# Shaping a nanobody against an archaeal DUF59 protein

Our target is a DUF59 domain-containing protein from Archaea. The site we are looking at combines loops carrying acidic and polar groups with helices offering hydrophobic side chains and arginines.

Here is the target: MNKQEILRILEKIYDPEHPVSVVEMGIVEEDDIEIGEKVRVRFKPTSPFCPMGALIGVVIKYGLEKALNQEVDVEVKPGTHVNESMVNSMMKDRKRYEEIINRLISSGQMERFVKL

And here is the starting nanobody: EVQLVESGGGVVQPGGSLRLSCAASGFTISNSPMYWYRQAAGIERELIASIAPNGFTYYVDSVKGRFTISRDNSENTMYLQMNSLRAEDTGLYYCAKRGSTFDINSPDPISWTDVWGQGTLVTVSS

The nanobody's CDR1 and CDR2 loops gather around target Glu17 and His18, with CDR2 extending to Met25 and Thr46. CDR3 also meets Glu17, then reaches across the target's Met52 and Leu55 to the helix bearing Arg96, Ile100 and Arg103.

Each round alters the best design so far, which we call the parent. All structures and binding effects here are computed, not measured, and may be mistaken.

## Round 1: isoleucine 110 to proline

We begin in CDR3, changing isoleucine 110 to proline, and the design scores level with the parent. Proline still rests against target Leu55, Leu104 and Gln109, but loses Phe113. New backbone hydrogen bonds from elsewhere in the loop to target Arg96 and Arg103 may compensate. We keep isoleucine.

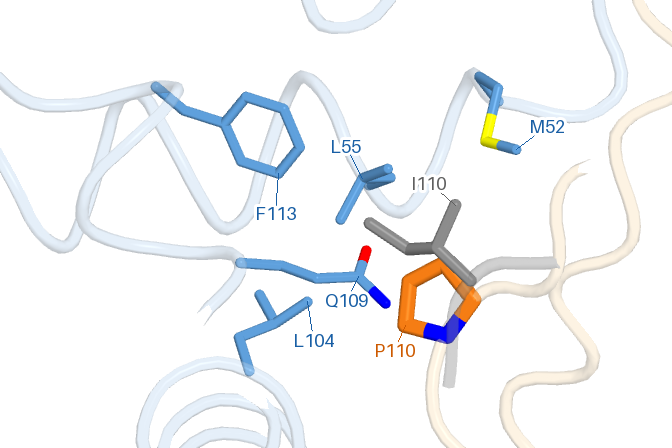
Isoleucine 110 (gray) to proline (orange), with target residues including Leu55, Leu104, Gln109 and Phe113 in blue. Each close-up shows one of several predicted models, with close polar atoms joined by dashes; some don't hold up in repeat predictions, and the text doesn't count them.

## Round 2: tryptophan 112 to tyrosine

Further along CDR3, we take tryptophan 112 to tyrosine, and the modelled interface improves. Tryptophan lies against target Pro16, Glu17 and Met52, whereas tyrosine hydrogen-bonds to the Pro16 backbone. A smaller ring with a hydroxyl may suit this loop better than sheer bulk. Tyr112 carries forward.

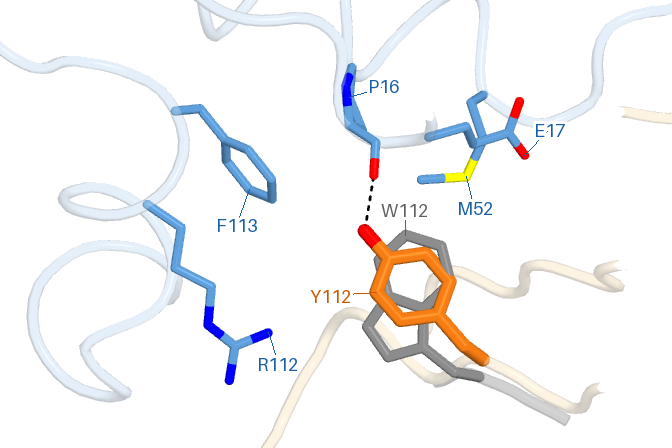
Tryptophan 112 to tyrosine, beside target Pro16, Glu17 and Met52.

## Round 3: alanine 52 to asparagine

In CDR2, alanine 52 to asparagine scores below the parent. The residue's contact shifts from target His18 to Thr46. New contacts appear elsewhere, but binder Pro33 and Tyr35 lose their hold on target Glu17, and binder Ser50 loses its hydrogen bond to His18. The larger side chain probably unsettles this cluster, and alanine stays.

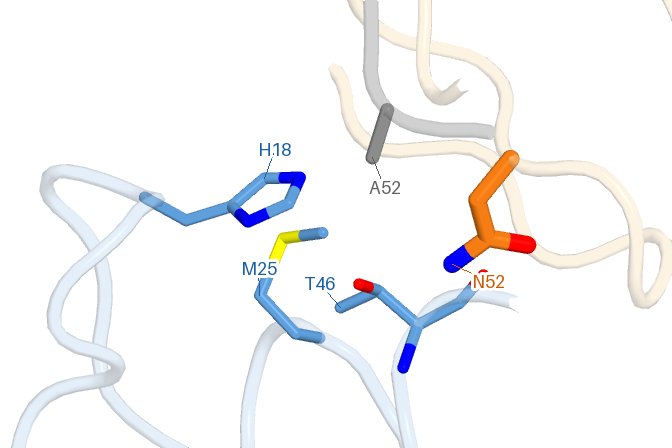
Alanine 52 to asparagine, with target His18, Met25 and Thr46.

## Round 4: serine 100 to tyrosine

When CDR3 goes from serine 100 to tyrosine, the modelled interface deteriorates. Like serine, tyrosine hydrogen-bonds to target Glu17 and touches Met52, but binder Phe102 comes away from target Leu55. The ring seems to fit at its neighbour's expense. We keep serine.

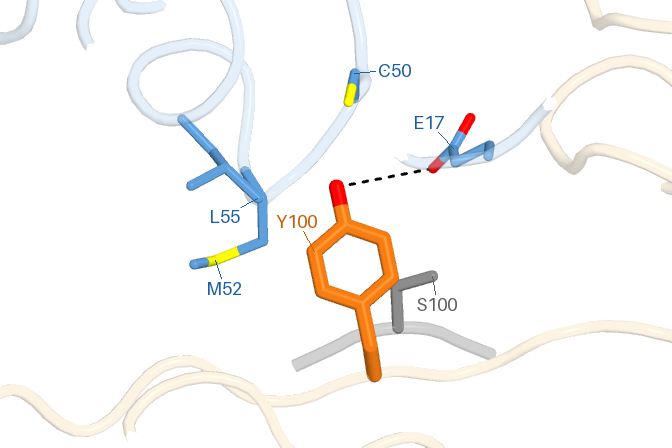
Serine 100 to tyrosine, near target Glu17, Met52 and Leu55.

## Round 5: proline 109 to histidine

Next comes proline 109 to histidine in CDR3, which scores below the parent. Proline leans on target Arg103, while histidine finds no lasting partner. Binder Ile104 and Ile110 also lose their backbone hydrogen bonds to target Arg103 and Gln109, respectively. Proline's rigid ring may hold the loop in position, and it stays.

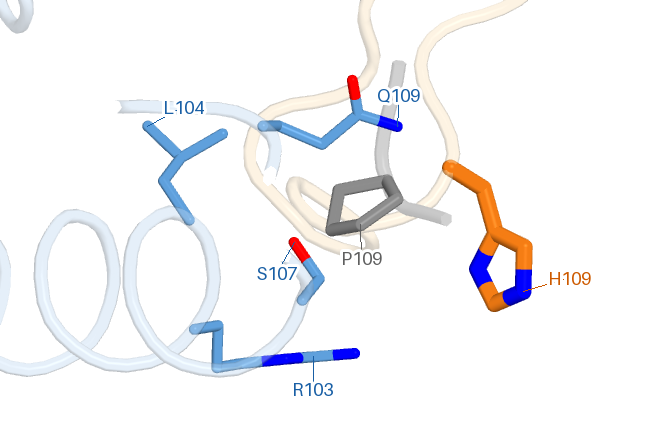
Proline 109 to histidine, with target Arg103, Leu104, Ser107 and Gln109.

## Round 6: phenylalanine 56 to lysine

Back in CDR2, we swap phenylalanine 56 to lysine, and the modelled interface improves. Phenylalanine touches target Val20, Glu24 and Met25, and lysine retains only Met25, so the contacts don't explain the gain. Perhaps a flexible, polar side chain is more comfortable near acidic Glu24. Lys56 joins the parent.

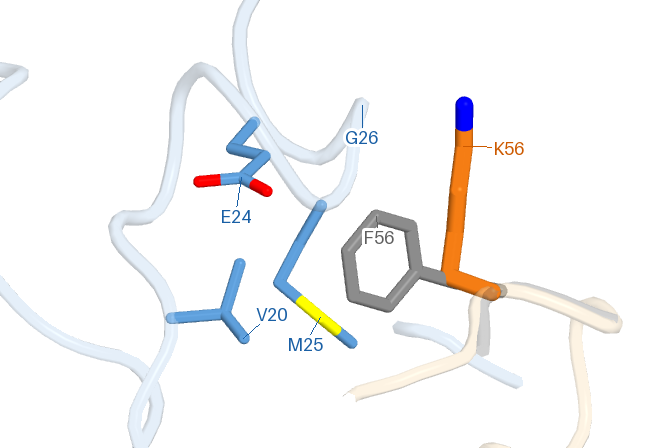
Phenylalanine 56 to lysine, beside target Val20, Glu24 and Met25.

## Round 7: proline 33 to serine

Now to CDR1, where proline 33 to serine scores above the parent. Proline simply sits against target Glu17. Serine fits against both Glu17 and His18 and hydrogen-bonds to each, while binder Tyr35 gains contact with His18. The likely benefit is that serine can donate hydrogen bonds, which proline cannot. We adopt Ser33.

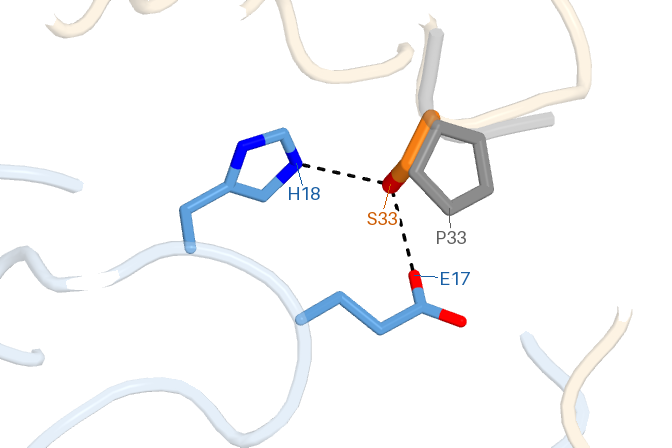
Proline 33 to serine, with target Glu17 and His18.

## Round 8: lysine 56 to glutamine

Changing CDR2's lysine 56 to glutamine leaves the modelled interface about as good as before. Glutamine keeps the contact with target Met25 and adds a hydrogen bond to the Glu24 backbone. Since a neutral residue does as well, positive charge appears dispensable here. Lysine remains.

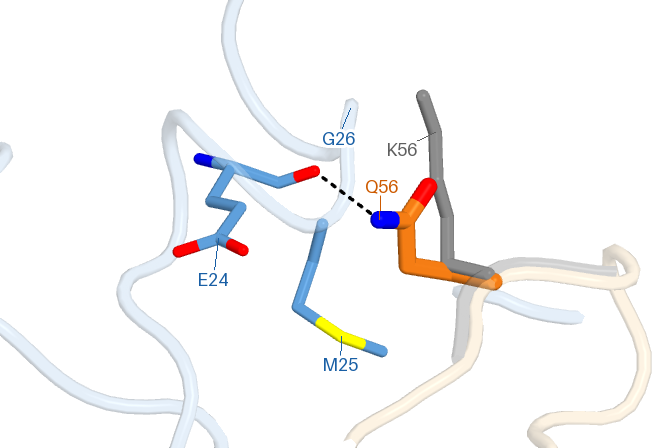
Lysine 56 to glutamine, near target Glu24, Met25 and Gly26.

## Round 9: asparagine 105 to aspartate

In CDR3, asparagine 105 to aspartate scores about even with the parent. A hydrogen bond to target Arg96 becomes a salt bridge, and the backbone bond to target Arg103 persists. The cost of drawing a charge out of water may cancel the added attraction. We keep asparagine.

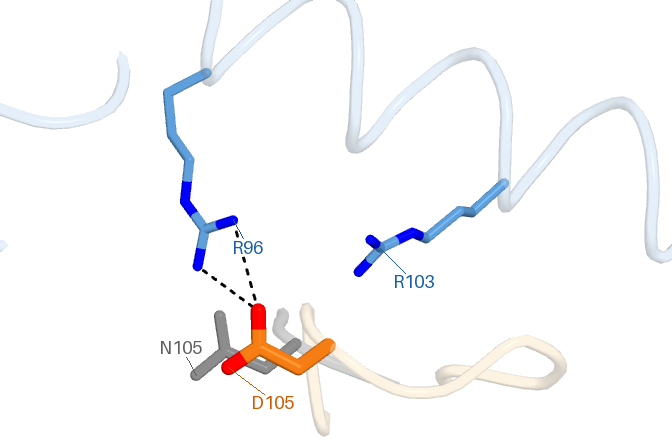
Asparagine 105 to aspartate, with target Arg96 and Arg103.

## Round 10: tyrosine 35 to leucine and isoleucine 104 to proline

Here two swaps arrive together, tyrosine 35 to leucine in CDR1 and isoleucine 104 to proline in CDR3, and the modelled interface improves. Leucine only grazes target Glu17, giving up tyrosine's hydrogen bond to that backbone and its contact with His18. Binder Arg98 now bonds to the Glu17 backbone, and both it and binder Ser100 settle against that residue.

Proline, meanwhile, preserves isoleucine's contacts with target Arg96, Ile100 and Arg103. Leucine might make room for Arg98, or proline might steady the loop, but we cannot credit either alone. Both carry forward.

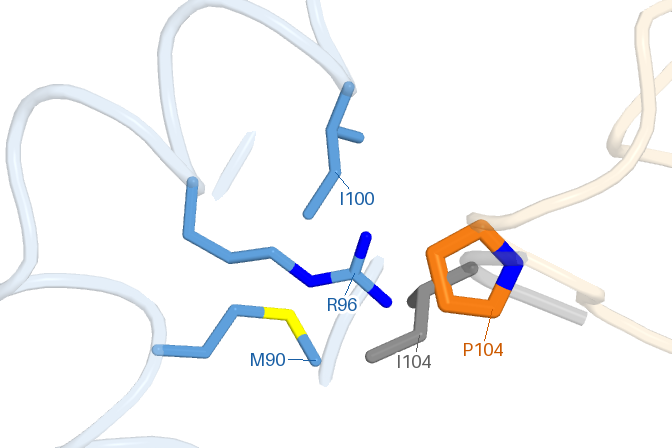
Isoleucine 104 to proline, beside target Met90, Arg96 and Ile100.

## Round 11: phenylalanine 102 to isoleucine

With phenylalanine 102 to isoleucine in CDR3, the modelled interface deteriorates. The ring spans target Ala54, Leu55 and Ile100, whereas isoleucine touches Met52 and Leu55. Binder Asn105 also loses its hydrogen bond to target Arg96. The branched side chain is apparently too short to bridge these helices, and phenylalanine stays.

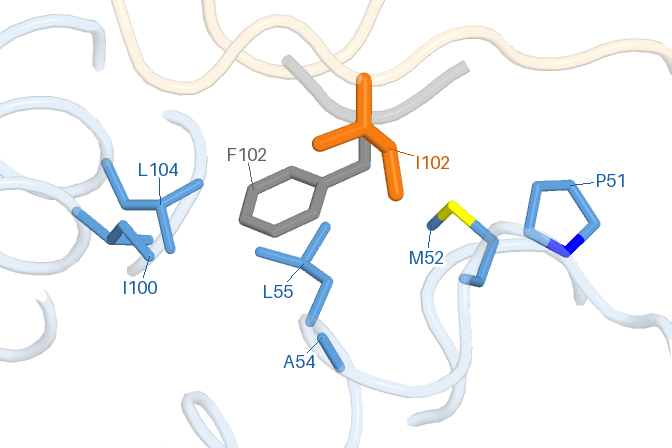
Phenylalanine 102 to isoleucine, among target Met52, Ala54, Leu55 and Ile100.

## Round 12: serine 106 to glycine

Taking serine 106 to glycine, also in CDR3, gives a design on a par with the parent. Either residue merely brushes target Arg103, so there is presumably little to gain or lose. Serine remains.

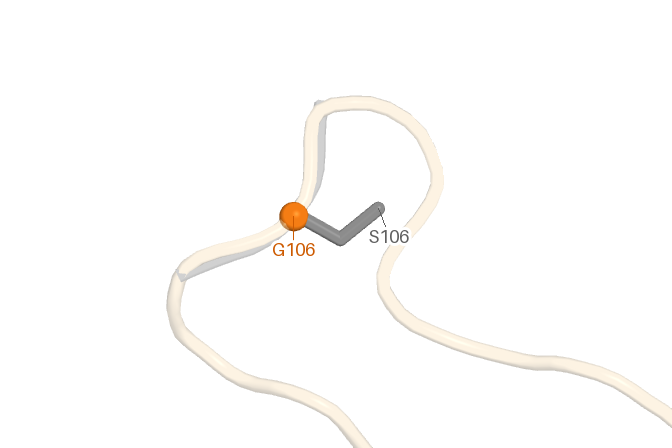
Serine 106 to glycine, with no target residue near enough to be drawn.

## Round 13: proline 104 to leucine

Nearby, proline 104 to leucine scores much like the parent. Leucine loses contact with target Arg96, but still meets Ile100 and keeps its backbone hydrogen bond to Arg103. That suggests proline's rigidity is not essential here. The parent is unchanged.

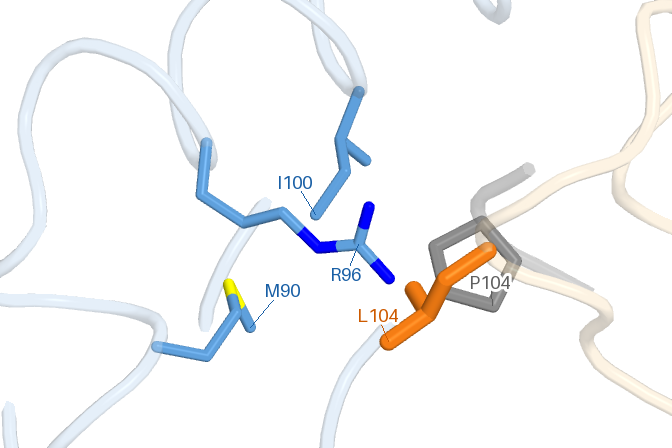
Proline 104 to leucine, with target Met90, Arg96 and Ile100.

## Round 14: proline 104 to glutamine

At the same position, proline 104 to glutamine roughly ties with the parent. Glutamine hydrogen-bonds to target Arg96 while binder Asn105 stops doing so, possibly an even trade. The contact with target Ile100 and the backbone bond to Arg103 again survive, and may be what matters. We keep proline.

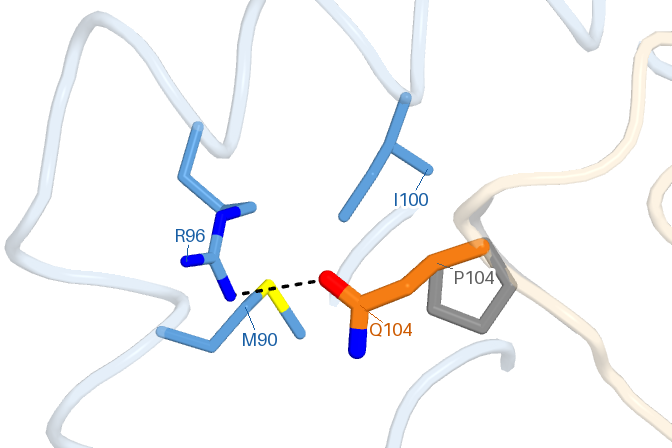
Proline 104 to glutamine, near target Met90, Arg96 and Ile100.

## Round 15: serine 100 to tyrosine

On the current parent, CDR3's serine 100 to tyrosine makes the modelled interface deteriorate. Tyrosine still touches target Glu17, but this time loses both the hydrogen bond to it and the contact with target Met52. The details differ from round 4, yet both results suggest too little room for a ring. Serine stays.

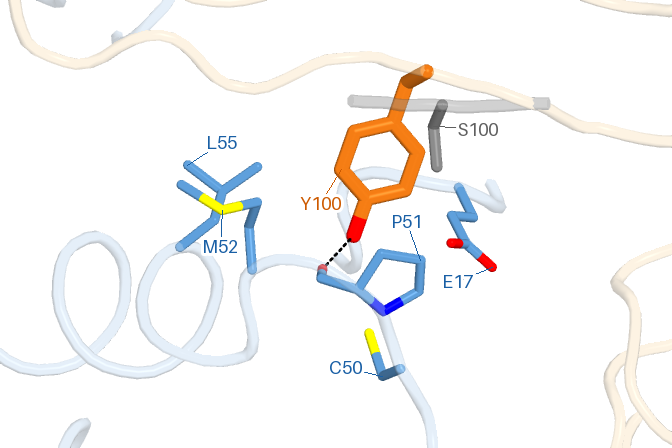
Serine 100 to tyrosine, with target Glu17, Cys50, Pro51, Met52 and Leu55.

## Round 16: arginine 98 to histidine

Near the start of CDR3, arginine 98 to histidine scores below the parent. Arginine hydrogen-bonds to the backbone of target Glu17. Histidine makes its own bond to Glu17 and touches target Met52, but binder Ser100 loses its contacts with both. The short ring may be displacing its neighbour, and we keep arginine.

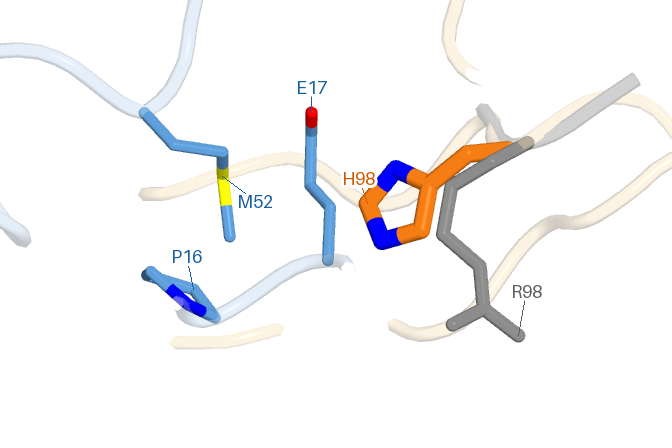
Arginine 98 to histidine, beside target Pro16, Glu17 and Met52.

## The swaps taken together

The best design is the one from round 10. It combines proline 33 to serine, tyrosine 35 to leucine, phenylalanine 56 to lysine, isoleucine 104 to proline and tryptophan 112 to tyrosine. It scores far above the starting nanobody, and its interface is predicted with confidence.

Here is its sequence: EVQLVESGGGVVQPGGSLRLSCAASGFTISNSSMLWYRQAAGIERELIASIAPNGKTYYVDSVKGRFTISRDNSENTMYLQMNSLRAEDTGLYYCAKRGSTFDPNSPDPISYTDVWGQGTLVTVSS

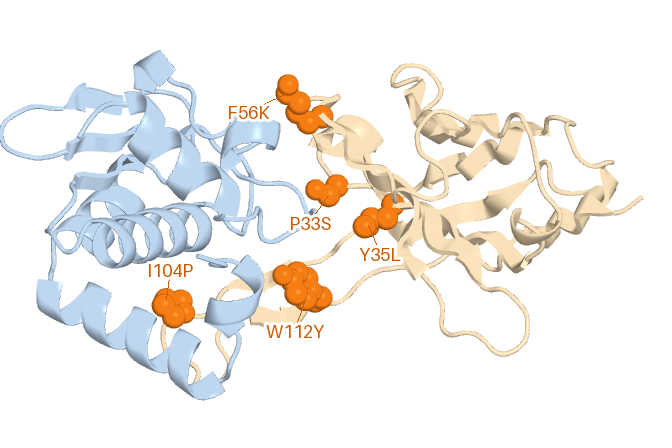
The whole final complex, with the target pale blue, the binder pale orange and side chains that differ from the start as orange spheres.

So what does this target want? Around its Pro16, Glu17 and His18, the predictions favor hydrogen-bonding partners, supplied by binder Ser33, Ser50, Arg98, Ser100 and Tyr112. Across its helices they favor hydrophobic cover from binder Phe102, Pro109 and Ile110, along with backbone hydrogen bonds to target Arg103 and Gln109.

Binder position 56 does better with a flexible, polar side chain than with phenylalanine. Position 104 accepts proline, leucine or glutamine, and positions 105, 106 and 110 tolerate the swaps we have seen.

The predictions argue against enlarging binder Ala52 or Ser100, trading Phe102's ring for a shorter branch, or putting histidine at 98 or 109. Each of those swaps costs contacts elsewhere in the binder, so when you judge a side chain, look at what happens to its neighbours too.